Researcher: The target is ribosomal RNA large subunit methyltransferase H from Syntrophobacteraceae: MKIRLLFVGKTNLPEVESGVARYVERIRRYAPITVRTVRAEKIGKKANEDLVRLKESERLLSAVEARSHLVVWDERGRLMTSEEFAAFLGDLEKRAVPETCMAVGGPLGFASTVRERANDLLSLSRMTFPHDLARLLVTEQIYRAFTILKGEPYHK

The starting design is an 87-residue minibinder: SDEEDNRALREALGLMDRAFRAAHRYLERQYQARLRELREDGEDTPEALEAARALAERQKRDLAALSRLQLASMRRDFEAFMRRKHQ

The predicted pose of the binder on its target:
């Protein structure tokens, strides 16, 4: 199963960017993985946030292939333990899903069109925290899930 | 090899630590900026003082929650490393 991480706009905290890159490298031992960043909209003084959110969401969705399984990480999503998330990924592998896209929102979040296209809506926490950090935490949870599926010592 | 495993684990712990520290600094800067905005716009009215207190309490809760998440994430990496060394 191929994994694609989808971000809107560049990662702003260098420490987070480095962490994501290193965990992506670790995940490659288990599965092919790519990172795609779609362009953020320029925000001027009179920018309409709803329009920016819609445009960014359309740009993100255009990067998702019709047969891809889309997981959207959103505060309104289901909460899972690391073991539940590992089982979730294992099920996608058993069903021979060709690609799973992991979309992590930016500061403005996603338009409803993204949530409507999503095959699954997941959450890290009900707590609000920097969106850059969410990118790292999702990437680390993917790595942790593979170590659980393979019985490796990272999680325990 | 054991030395490669040890180095990889130390690097993972360091990466998470640096990222969480950066996130803590970012949140602190954001809360301080909001506090300055409240003081610039407000008088020392009871409402302005209560808003500032509420913001400070929210900051305290959010930073504590972030610190707990950091500890849980990093302890598992360290525990895996220690078990491998003793087997």
């Amino acid at each position: 199963m191929k994994i694609r991480l989808l971000f809107v706009g560049k990662t702003n905290l260098p420490e987070v960017e480095s962490g994501v890159a290193r965990y992506v490298e670790r995940i490659r031992r288990y599965a092919p993985i790519t990172v795609r960043t779609v362009r953020a909209e320029k925000i001027g003084k009179k920018a309409n946030e709803d329009l920016v959110r819609l445009k960014e969401s359309e740009r993100l969705l255009s990067a998702v292939e019709a047969r891809s399984h889309l997981v959207v990480w959103d505060e309104r999503g289901r909460l899972m333990t690391s073991e539940e998330f590992a089982a979730f990924l294992g099920d996608l592998e058993k069903r021979a899903v060709p690609e799973t896209c992991m979309a992590v929102g930016g500061p403005l979040g996603f338009a409803s069109t993204v949530r409507e296209r999503a095959n699954d809506l997941l959450s890290l926490s009900r707590m609000t925290f920097p969106h850059d950090l969410a990118r790292l935490l999702v990437t680390e949870q993917i790595y942790r899930a593979f170590t659980i599926l393979k019985g490796e010592p990272y999680h325990k | 090899s054991d030395e490669e495993d040890n180095r990889a684990l130390r690097e993972a712990l360091g990466l998470m630590d640096r990222a969480f520290r950066a996130a803590h600094r970012y949140l602190e800067r954001q809360y301080q900026a909001r506090l300055r905005e409240l003081r610039e716009d407000g008088e020392d009215t009871p409402e302005a003082l209560e808003a500032a207190r509420a913001l400070a309490e929210r900051q305290k809760r959010d930073l504590a929650a972030l610190s707990r998440l950091q500890l849980a994430s990093m302890r598992r990496d360290f525990e895996a490393f220690m078990r491998r060394k003793h087997q």

Where does it sit?

Modeller: Its first helix lies across the target's E15, V16, R22, P130, L133, L136 and L137, and its second reaches the target's M127, R144 and H155. Every structure and outcome here is a model's prediction, with no assay behind it.

Researcher: Does the binder mutation L15R leave affinity intact?

Modeller: No, predicted affinity drops sharply. L15, in helix 1, rests against the target's R22, and with arginine there the model cannot place the binder reliably. Facing one positive charge with another is a plausible cause.

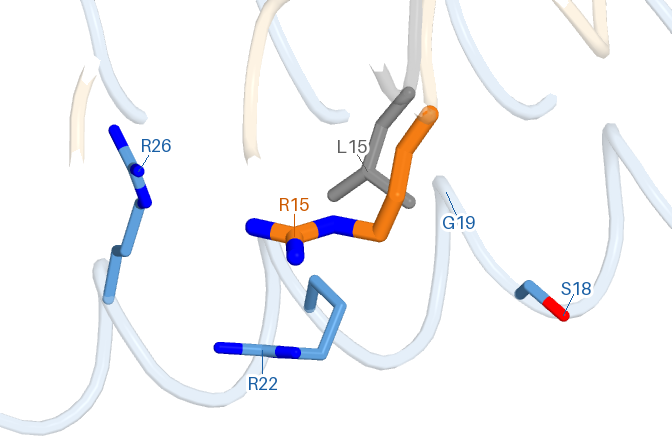
L15R on the earlier pose near target G19, R22 and R26, with the old side chain gray, the new one orange and target residues blue. The close-ups each come from a single predicted structure, whose polar contacts are dashed; the text follows the consensus of the predictions, so the two can differ.

Researcher: How would you classify the effect of Y26I+L27I on binding?

Modeller: Greatly decreased, by prediction. Both helix 1 residues lean on the target's P130, and the candidate has no dependable pose. Isoleucine branches near the backbone and may fit the proline poorly, though neither mutation can be blamed alone.

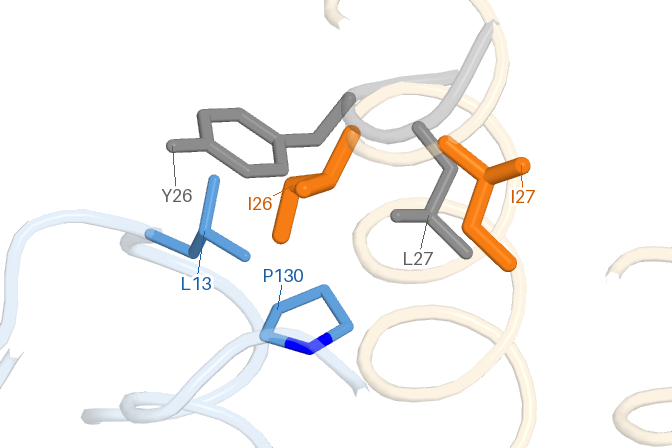
Y26I+L27I on the earlier pose, with target L13 and P130.

Researcher: If D77N+A80S were built, would it beat the running best?

Modeller: Most likely, yes, and it becomes the running best. In helix 2, D77 sits near the target's similarly negative E140, while A80 grazes the target's Y154. Now N77 and S80 both hydrogen-bond to the target's R144. The binder shifts, bringing its L15 against the target's G19 and L136. Trading repulsion for hydrogen bonds probably helps.

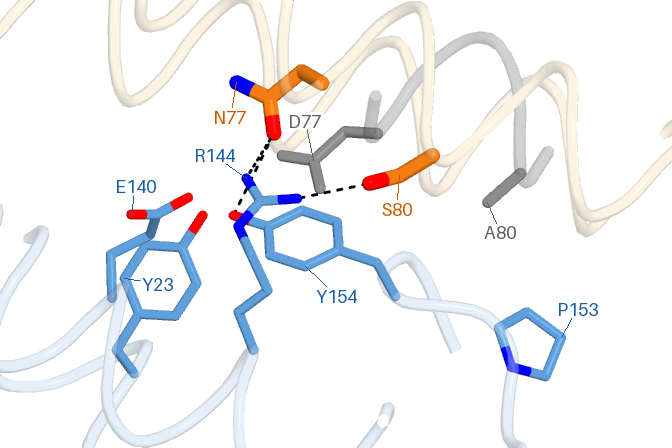
D77N+A80S with target E140, R144 and Y154.

Researcher: Does A19E+L69M leave binding intact?

Modeller: No, it severely impairs predicted binding. A19, in helix 1, lightly touches the target's E15, V16, L133 and L136, and L69, in helix 2, meets the target's F129. No trustworthy pose remains. Glutamate may be too large and too charged for that mostly greasy spot, but methionine could contribute.

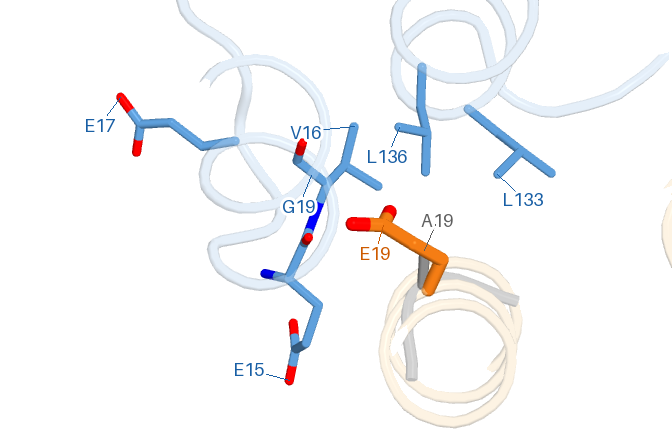
A19E on the earlier pose, with target E15, V16, L133 and L136.

Researcher: Is affinity preserved with L9F+D62N?

Modeller: Predicted affinity actually increases, and both mutations carry forward. Position 9, in helix 1, only brushes the target's H155 before and after. Position 62, in helix 2, goes from no consistent contact to a faint one with the target's T128. Such light contacts don't explain the gain.

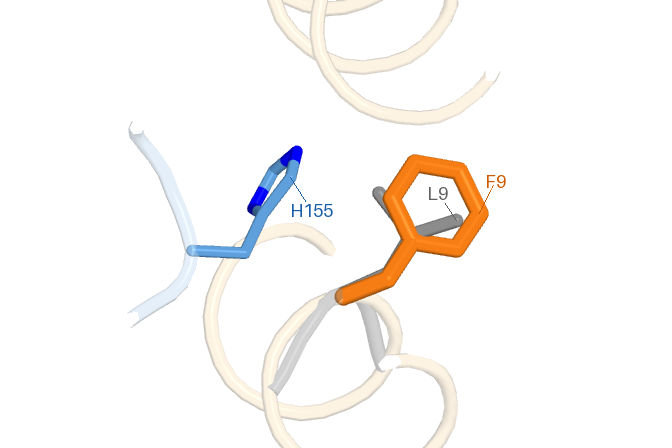
L9F with target H155.

Researcher: Is binding increased, decreased or unchanged by A19R+Y26Q?

Modeller: Decreased, the model says. A19's light contacts disappear, as does Y26's hold on the target's L13 and P130. The binder adopts another pose, where neither new side chain keeps a partner. Long polar groups seem ill suited to these largely nonpolar surfaces.

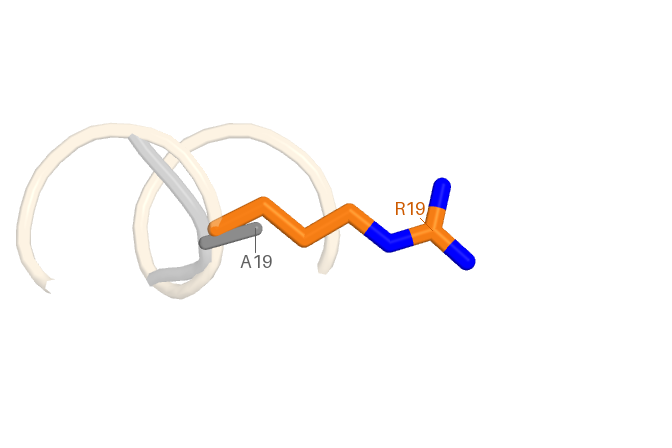
A19R, with the old binder laid onto the new pose and no target residue near enough to draw.

Researcher: Would A19K+A22N outdo the running best?

Modeller: Probably not; it is predicted to fall far short. These alanines lie a turn apart on helix 1, both beside the target's E15. Lysine might in principle pair with that glutamate, but the model finds no convincing placement. I suspect this face lacks room for larger residues.

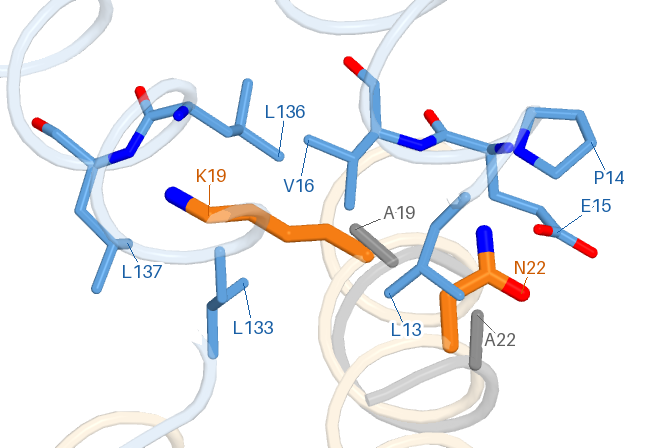
A19K+A22N on the earlier pose, with target E15, V16, L133 and L136.

Researcher: Does binding survive A65M+N77F?

Modeller: No, computed binding is much weaker. In helix 2, methionine keeps alanine's contact with the target's M127. Phenylalanine gives up N77's hydrogen bonds with the target's R144 and H155 and settles against the target's Y154. The binder's F20 also loses the target's L137. The missing hydrogen bonds are a likely cost, although the mutations aren't separated.

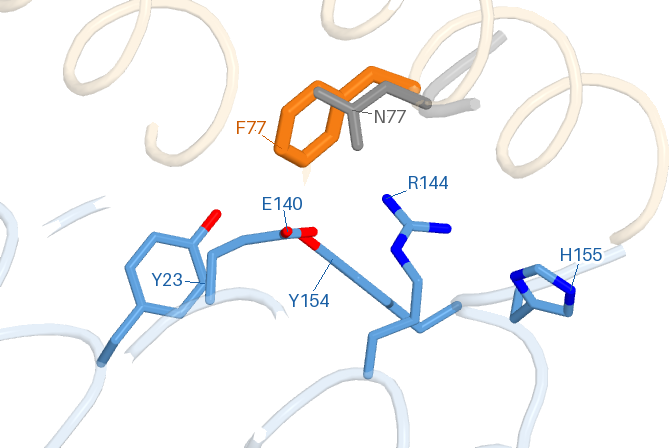
N77F with target R144, Y154 and H155.

Researcher: Does M16I leave affinity intact?

Modeller: No, predicted affinity falls steeply. From helix 1, M16 reaches the target's Y23, L136 and E140. Isoleucine holds none of them, and the binder's L15 loses the target's G19 and L136. Both residues are hydrophobic, so methionine's length and flexibility appear to matter.

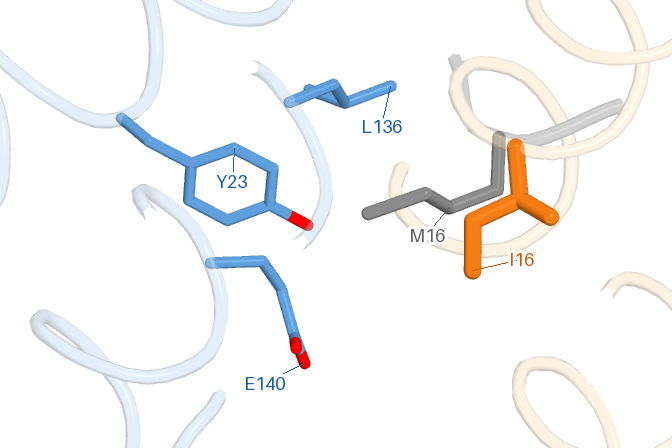
M16I with target Y23, L136 and E140.

Researcher: How would you classify F20Q+A65M?

Modeller: As a large predicted decrease. F20, in helix 1, covers the target's L133 and L137, and A65 meets the target's M127. The candidate has no reliable pose. Glutamine is a poor substitute for an aromatic ring against two leucines. However, both candidates containing A65M fare badly, so it may share responsibility.

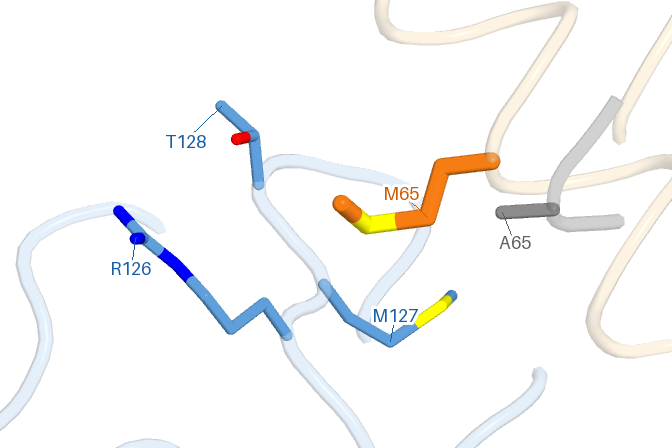
A65M with target R126, M127 and T128.

Researcher: Assuming A19F were built, would it beat the running best?

Modeller: Probably not; it is expected to trail far behind. Alanine's light touch on the target's E15, V16, L133 and L136 gives way to a complex the model cannot settle. This mutation stands alone and adds no charge, suggesting that bulk itself is a problem here.

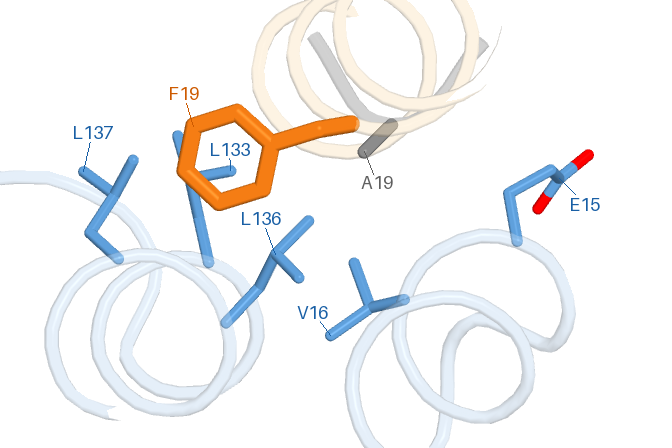
A19F on the earlier pose, with target E15, V16, L133 and L136.

Researcher: Does A19V+L66R leave binding intact?

Modeller: No, modelled binding suffers heavily. Valine presses on the target's E15 and L136. Position 66, in helix 2, swaps a faint touch on the target's L133 for a salt bridge with the target's E15. These contacts look attractive but belong to a different pose, apparently a poorer fit overall.

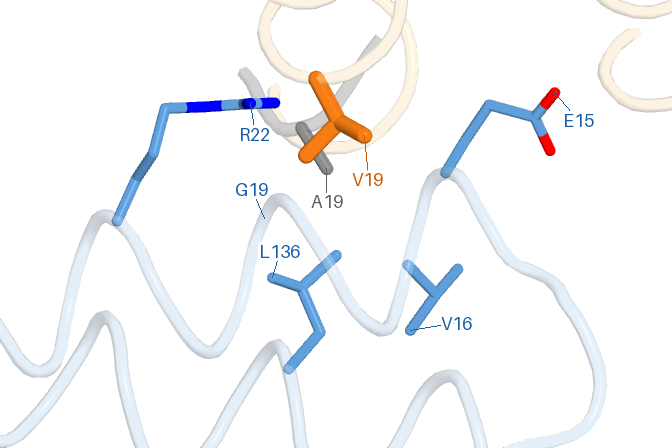
A19V, with the old binder laid onto the new pose, near target E15, V16 and L136.

Researcher: Is affinity maintained with R18E?

Modeller: No, predicted affinity drops a long way. R18, in helix 1, lies against the target's E15, and no credible pose remains with glutamate. Putting an acid beside an acid probably turns attraction into repulsion.

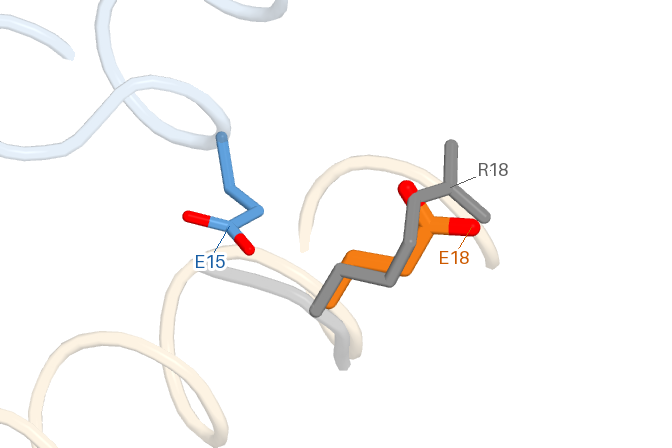
R18E with target E15.

Researcher: How would you classify S80M?

Modeller: Essentially unchanged in the prediction, so the running best keeps serine. S80 hydrogen-bonds to the target's R144 and touches the target's Y154, whereas methionine simply rests along that arginine. The binder's R76 and N77 gain polar links to the target's E140, while its A8 and R84 lose contacts. The gains and losses may cancel.

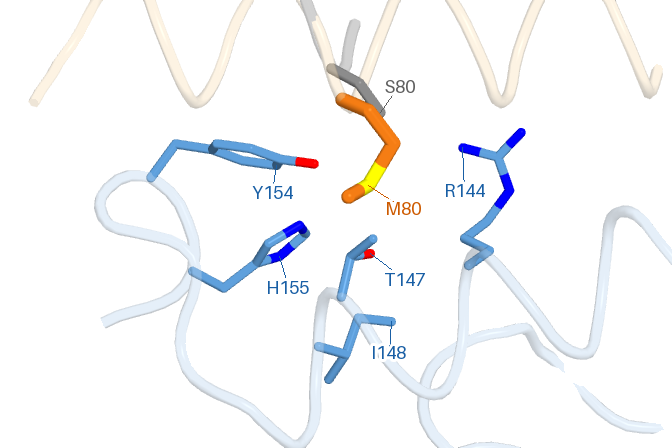
S80M with target R144, I148 and Y154.

Researcher: Would E40R bind better than the running best?

Modeller: Probably not; they are predicted to be about even, and E40 stays. Neither side chain at this helix 1 position holds a lasting target contact, which may be why charge reversal is tolerated. The binder's R76 gains a backbone hydrogen bond with the target's R144, to no evident benefit.

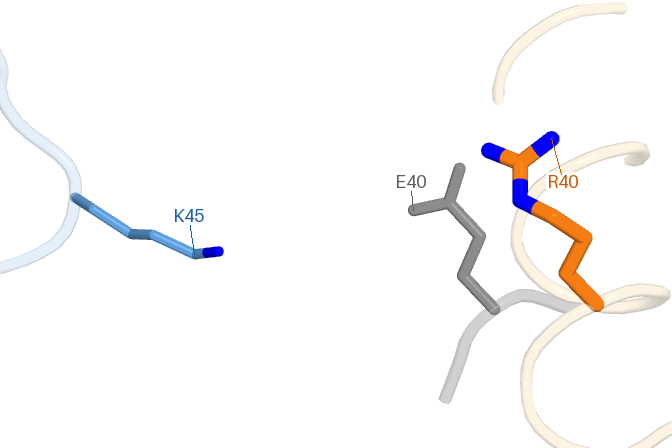
E40R with target K45.

Researcher: Does A23G leave binding intact?

Modeller: Yes, and it greatly improves predicted binding, becoming the running best. Either residue at this helix 1 position only skims the target's L13, P130 and L133, but the pose shifts. The binder's D5, A8 and A12 now meet the target's P153, K156 and Y154, respectively, while contacts from its A8 to the target's H155, and from its L15 and M16 to the target's Y23, disappear. Glycine usually destabilizes helices, yet removing a methyl group may let this one seat better.

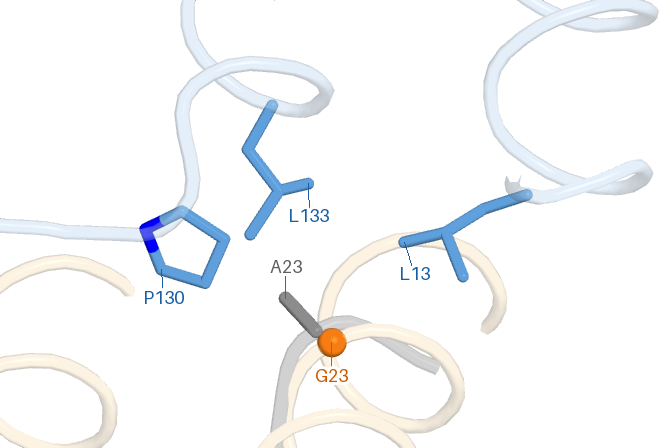
A23G with target L13, P130 and L133.

Researcher: Which design is best overall?

Modeller: The one with L9F+A23G+D62N+D77N+A80S. It has a confidently modelled interface and is predicted to bind far better than the start: SDEEDNRAFREALGLMDRAFRAGHRYLERQYQARLRELREDGEDTPEALEAARALAERQKRNLAALSRLQLASMRRNFESFMRRKHQ

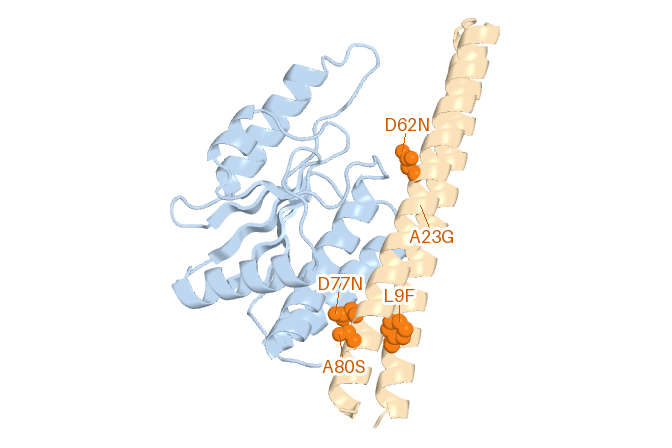
The final complex, with the target pale blue, the binder pale orange and side chains that differ from the start as orange spheres.

Researcher: What does this target want from a binder?

Modeller: The predictions favor a hydrophobic face on helix 1: leucine at 15 against the target's G19, R22 and L136, long, flexible methionine at 16, phenylalanine at 20 over the target's L133 and L137, and Y26 and L27 around the target's P130. Between them, they favor small residues: alanine at 19 and 22, glycine at 23. Support for 20, 22, 26 and 27 comes only from paired mutations.

Complementary charges line the edge, with the binder's E11 facing the target's R22, and its R18 and R25 near the target's E15. On helix 2, L66 meets the target's F129 and L137, while neutral polar Q70, S73 and N77 suit the target's E140 and R144. Positions 40 and 80 look more forgiving. The predictions argue against like charges facing each other, extra bulk at 19, and shorter or polar replacements in the hydrophobic face.